The target is the vitamin B12 dependent methionine synthase activation domain protein from an unclassified Clostridium.

Target sequence: MTEIRPSEERESQSLQEGGGLAERIADNTSRREAFRYLGYRGNTPDEAAGELMESCIRELCTKLSPRFFAREYPLSRTEEGELCFSCFRVKSRDLGRNLEDCSSVILFGATLGAGADFLLRRYGVLDMGRAVVMQAASAAMIESYCNLENRRLEEEYRKQGMALCPRFSPGYGDFPLSFQEKFAAALELEKTVGITLTEGFLMMPSKSVTAVIGVKEERGKNAGASVCKCQTCSKTDCLYRETQDGGAEQLA

Starting minibinder sequence: MTSKELVKNAKKRVKEMLKDKKDLSIKEAKKEFIKRLRNAKLSEKNMIRTKNLLKFADIIEKAEK

Predicted structure:
Amino acid sequence: MTEIRPSEERESQSLQEGGGLAERIADNTSRREAFRYLGYRGNTPDEAAGELMESCIRELCTKLSPRFFAREYPLSRTEEGELCFSCFRVKSRDLGRNLEDCSSVILFGATLGAGADFLLRRYGVLDMGRAVVMQAASAAMIESYCNLENRRLEEEYRKQGMALCPRFSPGYGDFPLSFQEKFAAALELEKTVGITLTEGFLMMPSKSVTAVIGVKEERGKNAGASVCKCQTCSKTDCLYRETQDGGAEQLA
Amino acid sequence: MTSKELVKNAKKRVKEMLKDKKDLSIKEAKKEFIKRLRNAKLSEKNMIRTKNLLKFADIIEKAEK
């Protein structure tokens, strides 16, 4: 079993690289996705809404404490198709499809920290319009942070001839949200990233993500320049495709 | 769009997501969203939206106290 070193070493690596990690998160944040959470249907927000969004993102940046932690586990399957990661087992058809051709998995937890929660609570009392925009902004920002850490892992694994599958979170598809407890135990999330679970398996701080990332062998350029399953997948809720294809139709 | 319009849209989004249960109070709406997160088979997009709407409902509830 090959383990990724604890997040403390990766966070040290991130801390060494990024005096400006908050700014990188903000720059990488999809404003389109943030506005979609507010109900925009692909239309351009007016200037006042755009300025408010940017003001919220800037203020959030002053309060971020981003943390990320991951471990790699072997992947095996029972004859009935139950997925085994050594740290726990799960029956999930959707996760199983996501992990097709994978030899191992990465489990991770990531958070923006409690500062976002503080700002949301404060503006909920002082300025509800700003609180609503900050909620949308911070939801887009945790996805931005996960994308940045995901890209860093992808590059690290490419050096070893490996590719990463799209991340897959508890609560998605038929992967039960109750598996947040298994992530908390396997990754020691309170100690490593300051994430705790509330009743109903929701995380504190609220801008936190857990996910599985499958690891597979990267195919040669000639045999499969587009070997990443995401590129060949015609029907998937993968994060890259979902953000480009269908947000407006399902916005409520 | 003004802050008032943004809040009105957030309230509207909460009610639209509830569909057949749009008469629920804000407290009841929060419980319904938590129930869906725990029990429903959701796409990643719908999971993210449900979590977002839960937070909108929480903001609205606290402002009404």

All structures and binding effects here are computed predictions that would need confirming by experiment.

Q: In helix 3 of the starting binder, Asn52 rests against target Tyr37 and hydrogen-bonds to its backbone and to target Gln135. What does p.Asn52His do?

A: The predicted effect is strongly negative, so the swap is dropped. His52 keeps these hydrogen bonds, but contacts vanish elsewhere, including binder Phe56 with target Tyr37 and binder Ile59 with target Met128. The larger ring may disturb the fit of the helix.

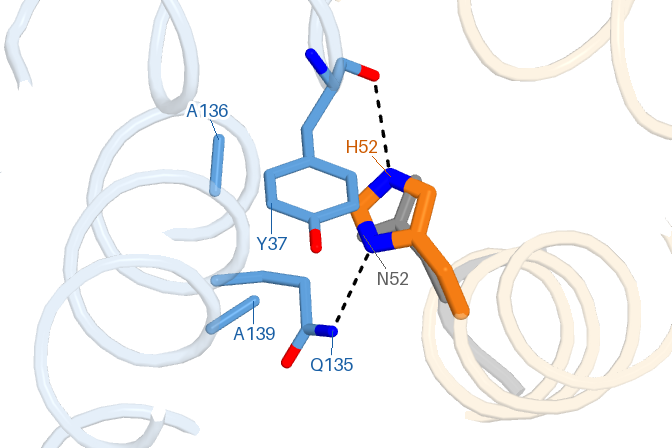
The p.Asn52His swap, with the old side chain gray, the new one orange, and target residues including Tyr37 and Gln135 blue. Each close-up shows one of several predicted models, with close polar atoms joined by dashes; the text goes by what most predictions agree on, which may be fewer bonds.

Q: Binder Arg49, in helix 3, lies against target Gln250 and Leu251 and hydrogen-bonds to the Gln250 backbone. How does p.Arg49Tyr fare?

A: It underperforms the starting design in silico. The binder shifts, and Tyr49 meets target Arg36 and Tyr37 instead. That packing probably fails to replace arginine's hold near the target's C-terminus.

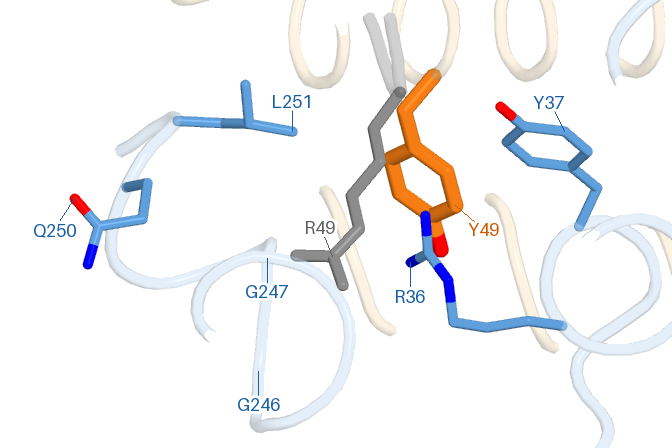
The p.Arg49Tyr swap beside target Arg36, Tyr37, Gln250 and Leu251.

Q: What if the same arginine, with its links to target Gln250 and Leu251, becomes small and polar through p.Arg49Ser?

A: This design comes out far behind the start in the prediction. No reliable bound arrangement emerges. Serine presumably offers neither arginine's reach nor tyrosine's packing surface.

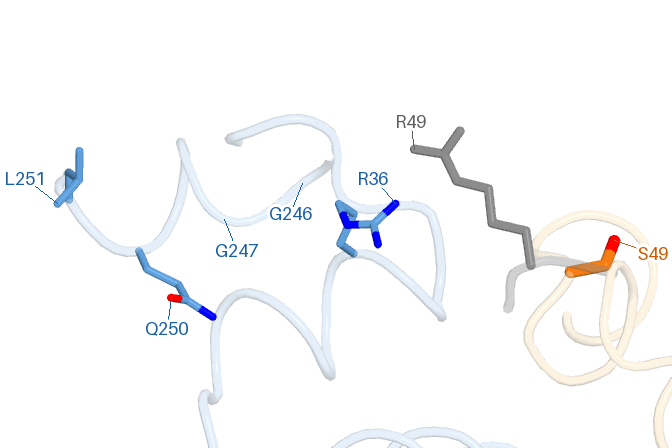
The p.Arg49Ser swap with target Arg36, Gln250 and Leu251.

Q: Binder loop residue Leu42 forms a backbone-to-backbone hydrogen bond with target Gly173. What follows from p.Leu42Asn?

A: Predicted binding is about unchanged, and leucine stays. Asn42 makes the same bond, which plausibly survives because it uses only main-chain atoms.

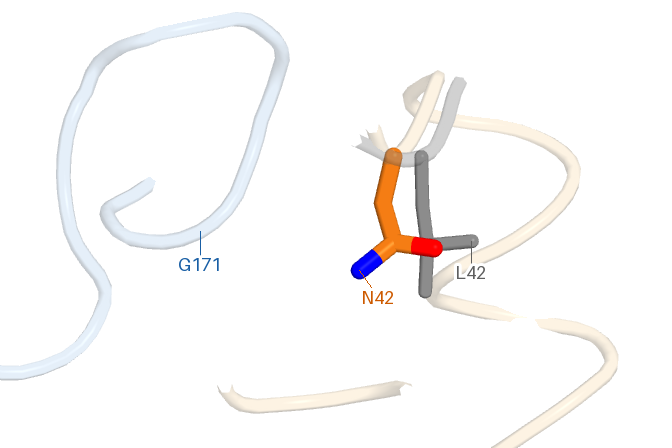
The p.Leu42Asn swap near target Gly171.

Q: Lys45, in binder helix 3, only grazes target Gln250. What is the effect of p.Lys45His?

A: The design is roughly level with the start in silico and is not kept. His45 just brushes target Glu249, suggesting that neither side chain contributes much here.

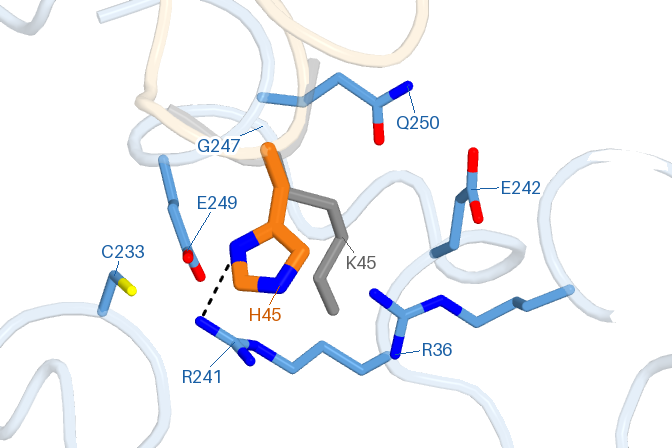
The p.Lys45His swap among target residues including Glu249 and Gln250.

Q: Binder Arg49 still holds target Gln250 and Leu251 in the best design so far. How does p.Arg49Phe compare?

A: It gives a poorer predicted binder, so arginine remains. Phe49 leans on target Tyr37 and gives up arginine's partners. As with tyrosine, a ring seems to compensate only partly for the loss of a long hydrogen-bond donor.

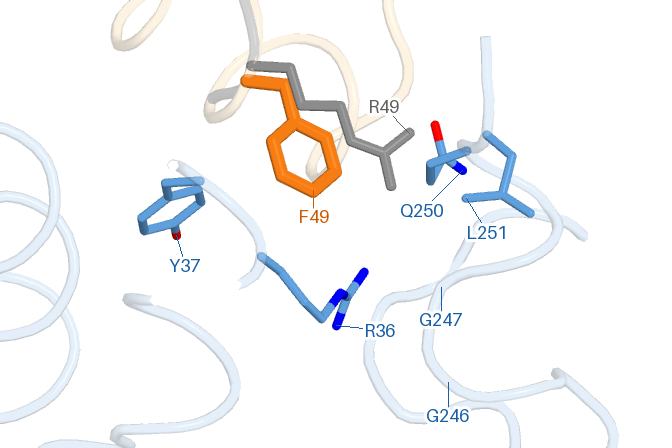
The p.Arg49Phe swap with target Tyr37, Gln250 and Leu251.

Q: Further along helix 3, binder Ile59 nestles against target Met128, Ala131 and Val132. What happens with p.Ile59Asn?

A: The design badly underperforms the start in silico. It cannot be placed on the target with confidence. Asparagine's polar amide is probably a poor match for this nonpolar patch.

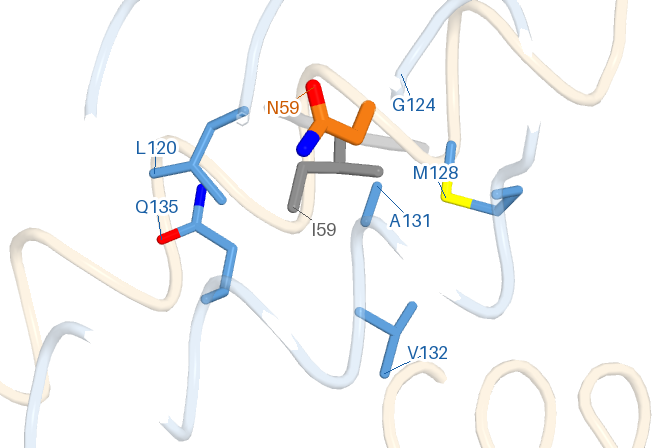
The p.Ile59Asn swap facing target Met128, Ala131 and Val132.

Q: Its neighbor, binder Ile60, has only glancing contact with target Met128. Where does p.Ile60Lys land?

A: Far behind the start in the prediction. The bound position becomes uncertain, which so slight a contact does not explain. Isoleucine might instead support the binder's own fold.

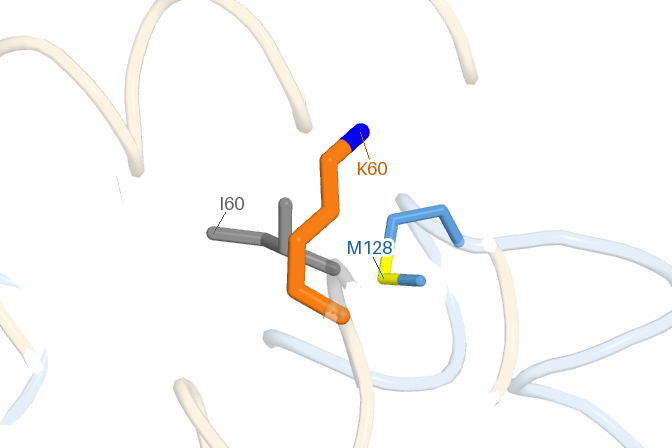
The p.Ile60Lys swap next to target Met128.

Q: Glu16, in binder helix 1, scarcely reaches target Ala252. What does p.Glu16Leu bring?

A: The predicted effect is essentially neutral, and the swap is set aside. Leu16 finds no consistent partner on the target, so its nonpolar surface likely goes unused in binding.

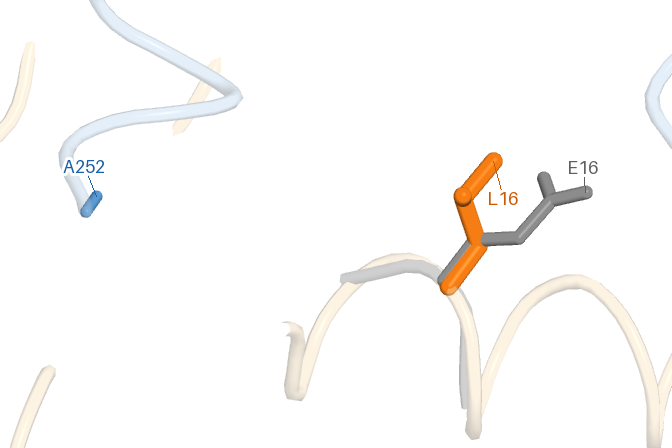
The p.Glu16Leu swap with target Ala252.

Q: Back at binder Ile59, which covers target Met128, Ala131 and Val132, how does p.Ile59Lys perform?

A: It is a much poorer predicted binder than the start. No dependable model of the complex results. Both lysine and asparagine bring polar groups to this spot, suggesting that it needs a hydrophobic side chain.

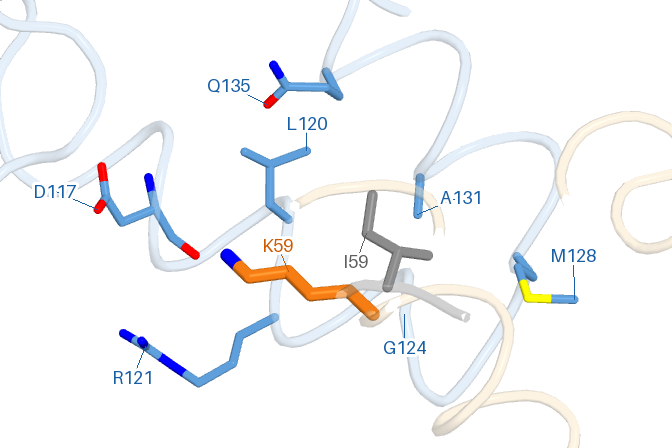
The p.Ile59Lys variant laid onto the earlier design's pose, with target Leu120, Met128 and Ala131.

Q: Binder loop residue Ser43 makes no persistent contact with the target. What comes of p.Ser43Trp?

A: A large negative effect is predicted, leaving the start as the best design so far. Trp43 also lacks a stable partner. Binder Met47 gains contact with target Leu177, but binder Leu42 and Asn52 lose their hydrogen bonds to the backbones of target Gly173 and Tyr37, respectively. The bulky ring may reshape the loop and displace these anchors.

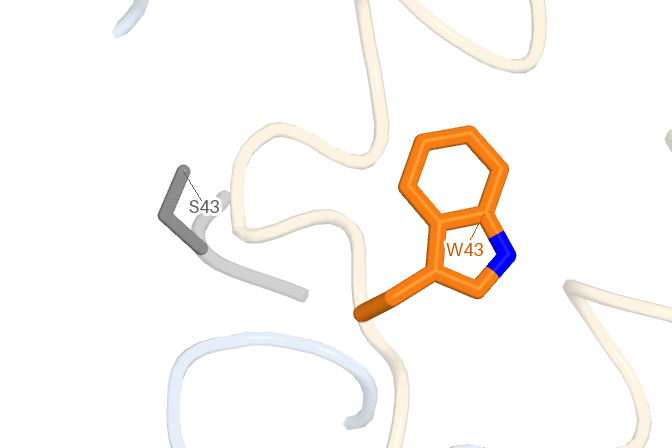
The p.Ser43Trp swap, with the old binder laid onto the new pose.

Q: Ile48, in binder helix 3, sits against target Tyr37. How does p.Ile48Arg turn out?

A: It outperforms the start in silico and becomes the best design so far. Arg48 lies against target Glu143 and forms a salt bridge with it. The binder shifts, gaining a hydrogen bond from its Ser3 to the target Gly129 backbone while losing contacts with target Ala252 and Gly200. Pairing opposite charges is the likely benefit, though the repositioning may contribute.

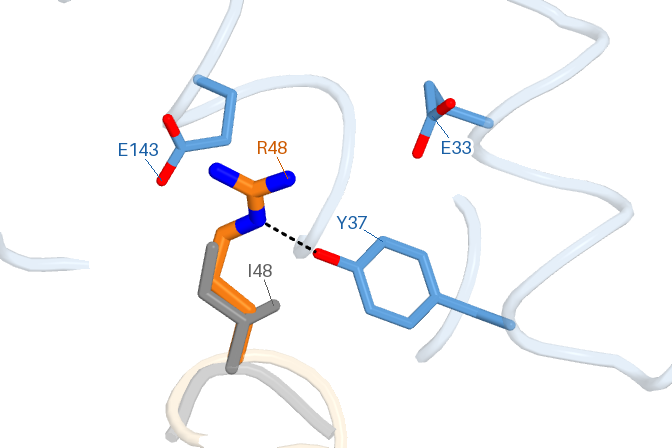
The p.Ile48Arg swap with target Glu33, Tyr37 and Glu143.

Q: With Arg48 carried forward, binder Ala10 in helix 1 touches target Val132. What does p.Ala10Met do?

A: The prediction puts it far behind the best design so far, so alanine stays. Met10 reaches target Leu38 as well as Val132, but binder Ile59 loses Val132, and the binder's Ser3 hydrogen bond disappears. The longer side chain may crowd a surface that helices 1 and 3 share.

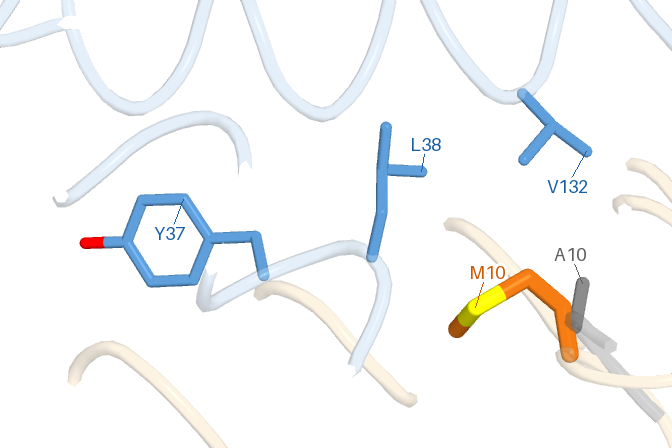
The p.Ala10Met swap beside target Tyr37, Leu38 and Val132.

Q: Binder Lys55, in helix 3, lies along target Gln135. What does reversing its charge with p.Lys55Asp do?

A: Predicted binding stays about that of the Arg48 design, and lysine is retained. Asp55 adds a hydrogen bond to target Gln135 and a salt bridge to target Lys207. However, the binder moves: its Ile59 trades target Ala131 and Val132 for Leu120, and its Lys62 nears the similarly charged target Arg121. The gains and costs may cancel.

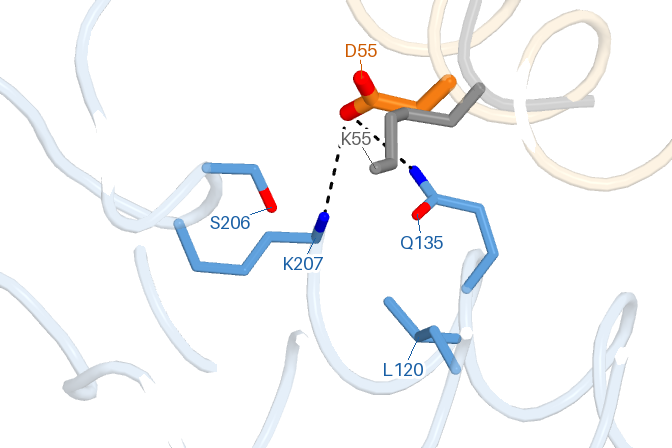
The p.Lys55Asp swap with target Leu120, Gln135, Ser206 and Lys207.

Q: In the Arg48 design, binder Arg13 in helix 1 contacts target Gly39 and sits close to target Arg41. How does p.Arg13Met fare?

A: The predicted effect is positive, making this the best design so far. Met13 settles against target Leu38 and Gly39. As the binder shifts, its Asn9 gains a hydrogen bond to the Leu38 backbone, although its Lys55 approaches the positive target Lys207. Replacing charge repulsion at position 13 with nonpolar packing probably accounts for the gain.

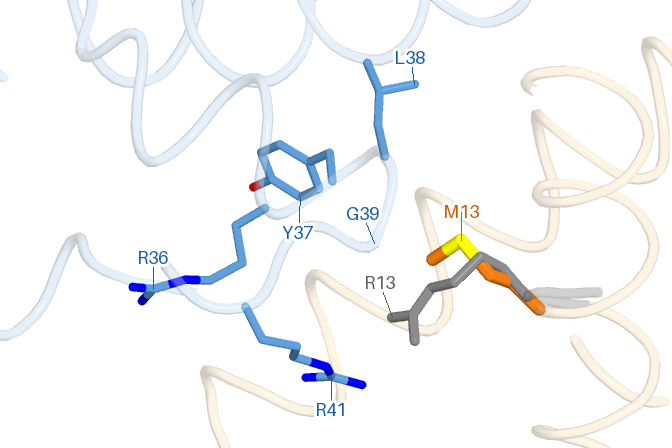
The p.Arg13Met swap near target Leu38, Gly39 and Arg41.

Q: With Met13 and Arg48 in place, binder Asn9 in helix 1 hydrogen-bonds to the target Leu38 backbone. What results from p.Asn9Tyr?

A: It greatly underperforms the best design so far in silico and is discarded. The prediction yields no trustworthy placement. Tyrosine may be too large to reproduce asparagine's close approach to the target backbone.

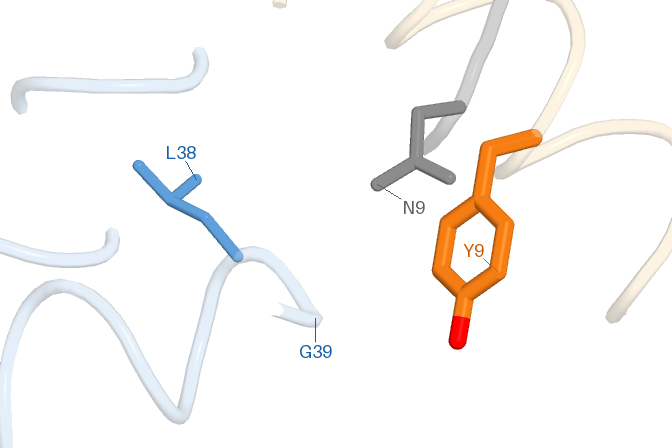
The p.Asn9Tyr swap alongside target Leu38 and Gly39.

The best design overall carries p.Arg13Met + p.Ile48Arg. It is a far better predicted binder than the start, and its interface is modelled with confidence.

Final sequence: MTSKELVKNAKKMVKEMLKDKKDLSIKEAKKEFIKRLRNAKLSEKNMRRTKNLLKFADIIEKAEK

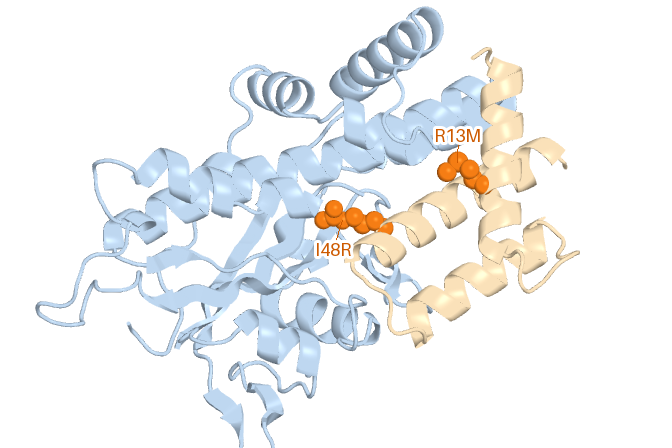
The whole final complex, with the target pale blue, the binder pale orange, and the changed side chains, Met13 and Arg48, as orange spheres.

Against this target, the predictions favor a binder that covers the nonpolar patch of target Met128, Ala131 and Val132. Binder Val7, Ala10, Phe56, Ile59 and Ala63 do this, with a hydrophobic side chain preferred at 59 and a small one at 10. They also favor an uncharged, flexible residue at binder position 13, beside target Leu38 and Gly39, and a long positive one at 48, facing target Glu143.

Compact asparagines at binder positions 9 and 52 suit the backbones of target Leu38 and Tyr37. The binder's loop holds target Gly173 through the main chain at 42, where leucine and asparagine serve about equally, while binder Glu44 and Met47 rest on target Tyr172. Binder Arg49 and Ile60 are preferred over the replacements tried, although neither is among the final design's main contacts.

The predictions disfavor added bulk at binder positions 9, 10, 43 and 52, polar or charged groups at 59, and lysine at 60. They also suggest that a new contact, even a salt bridge, may bring no gain when it disturbs packing on the nonpolar patch.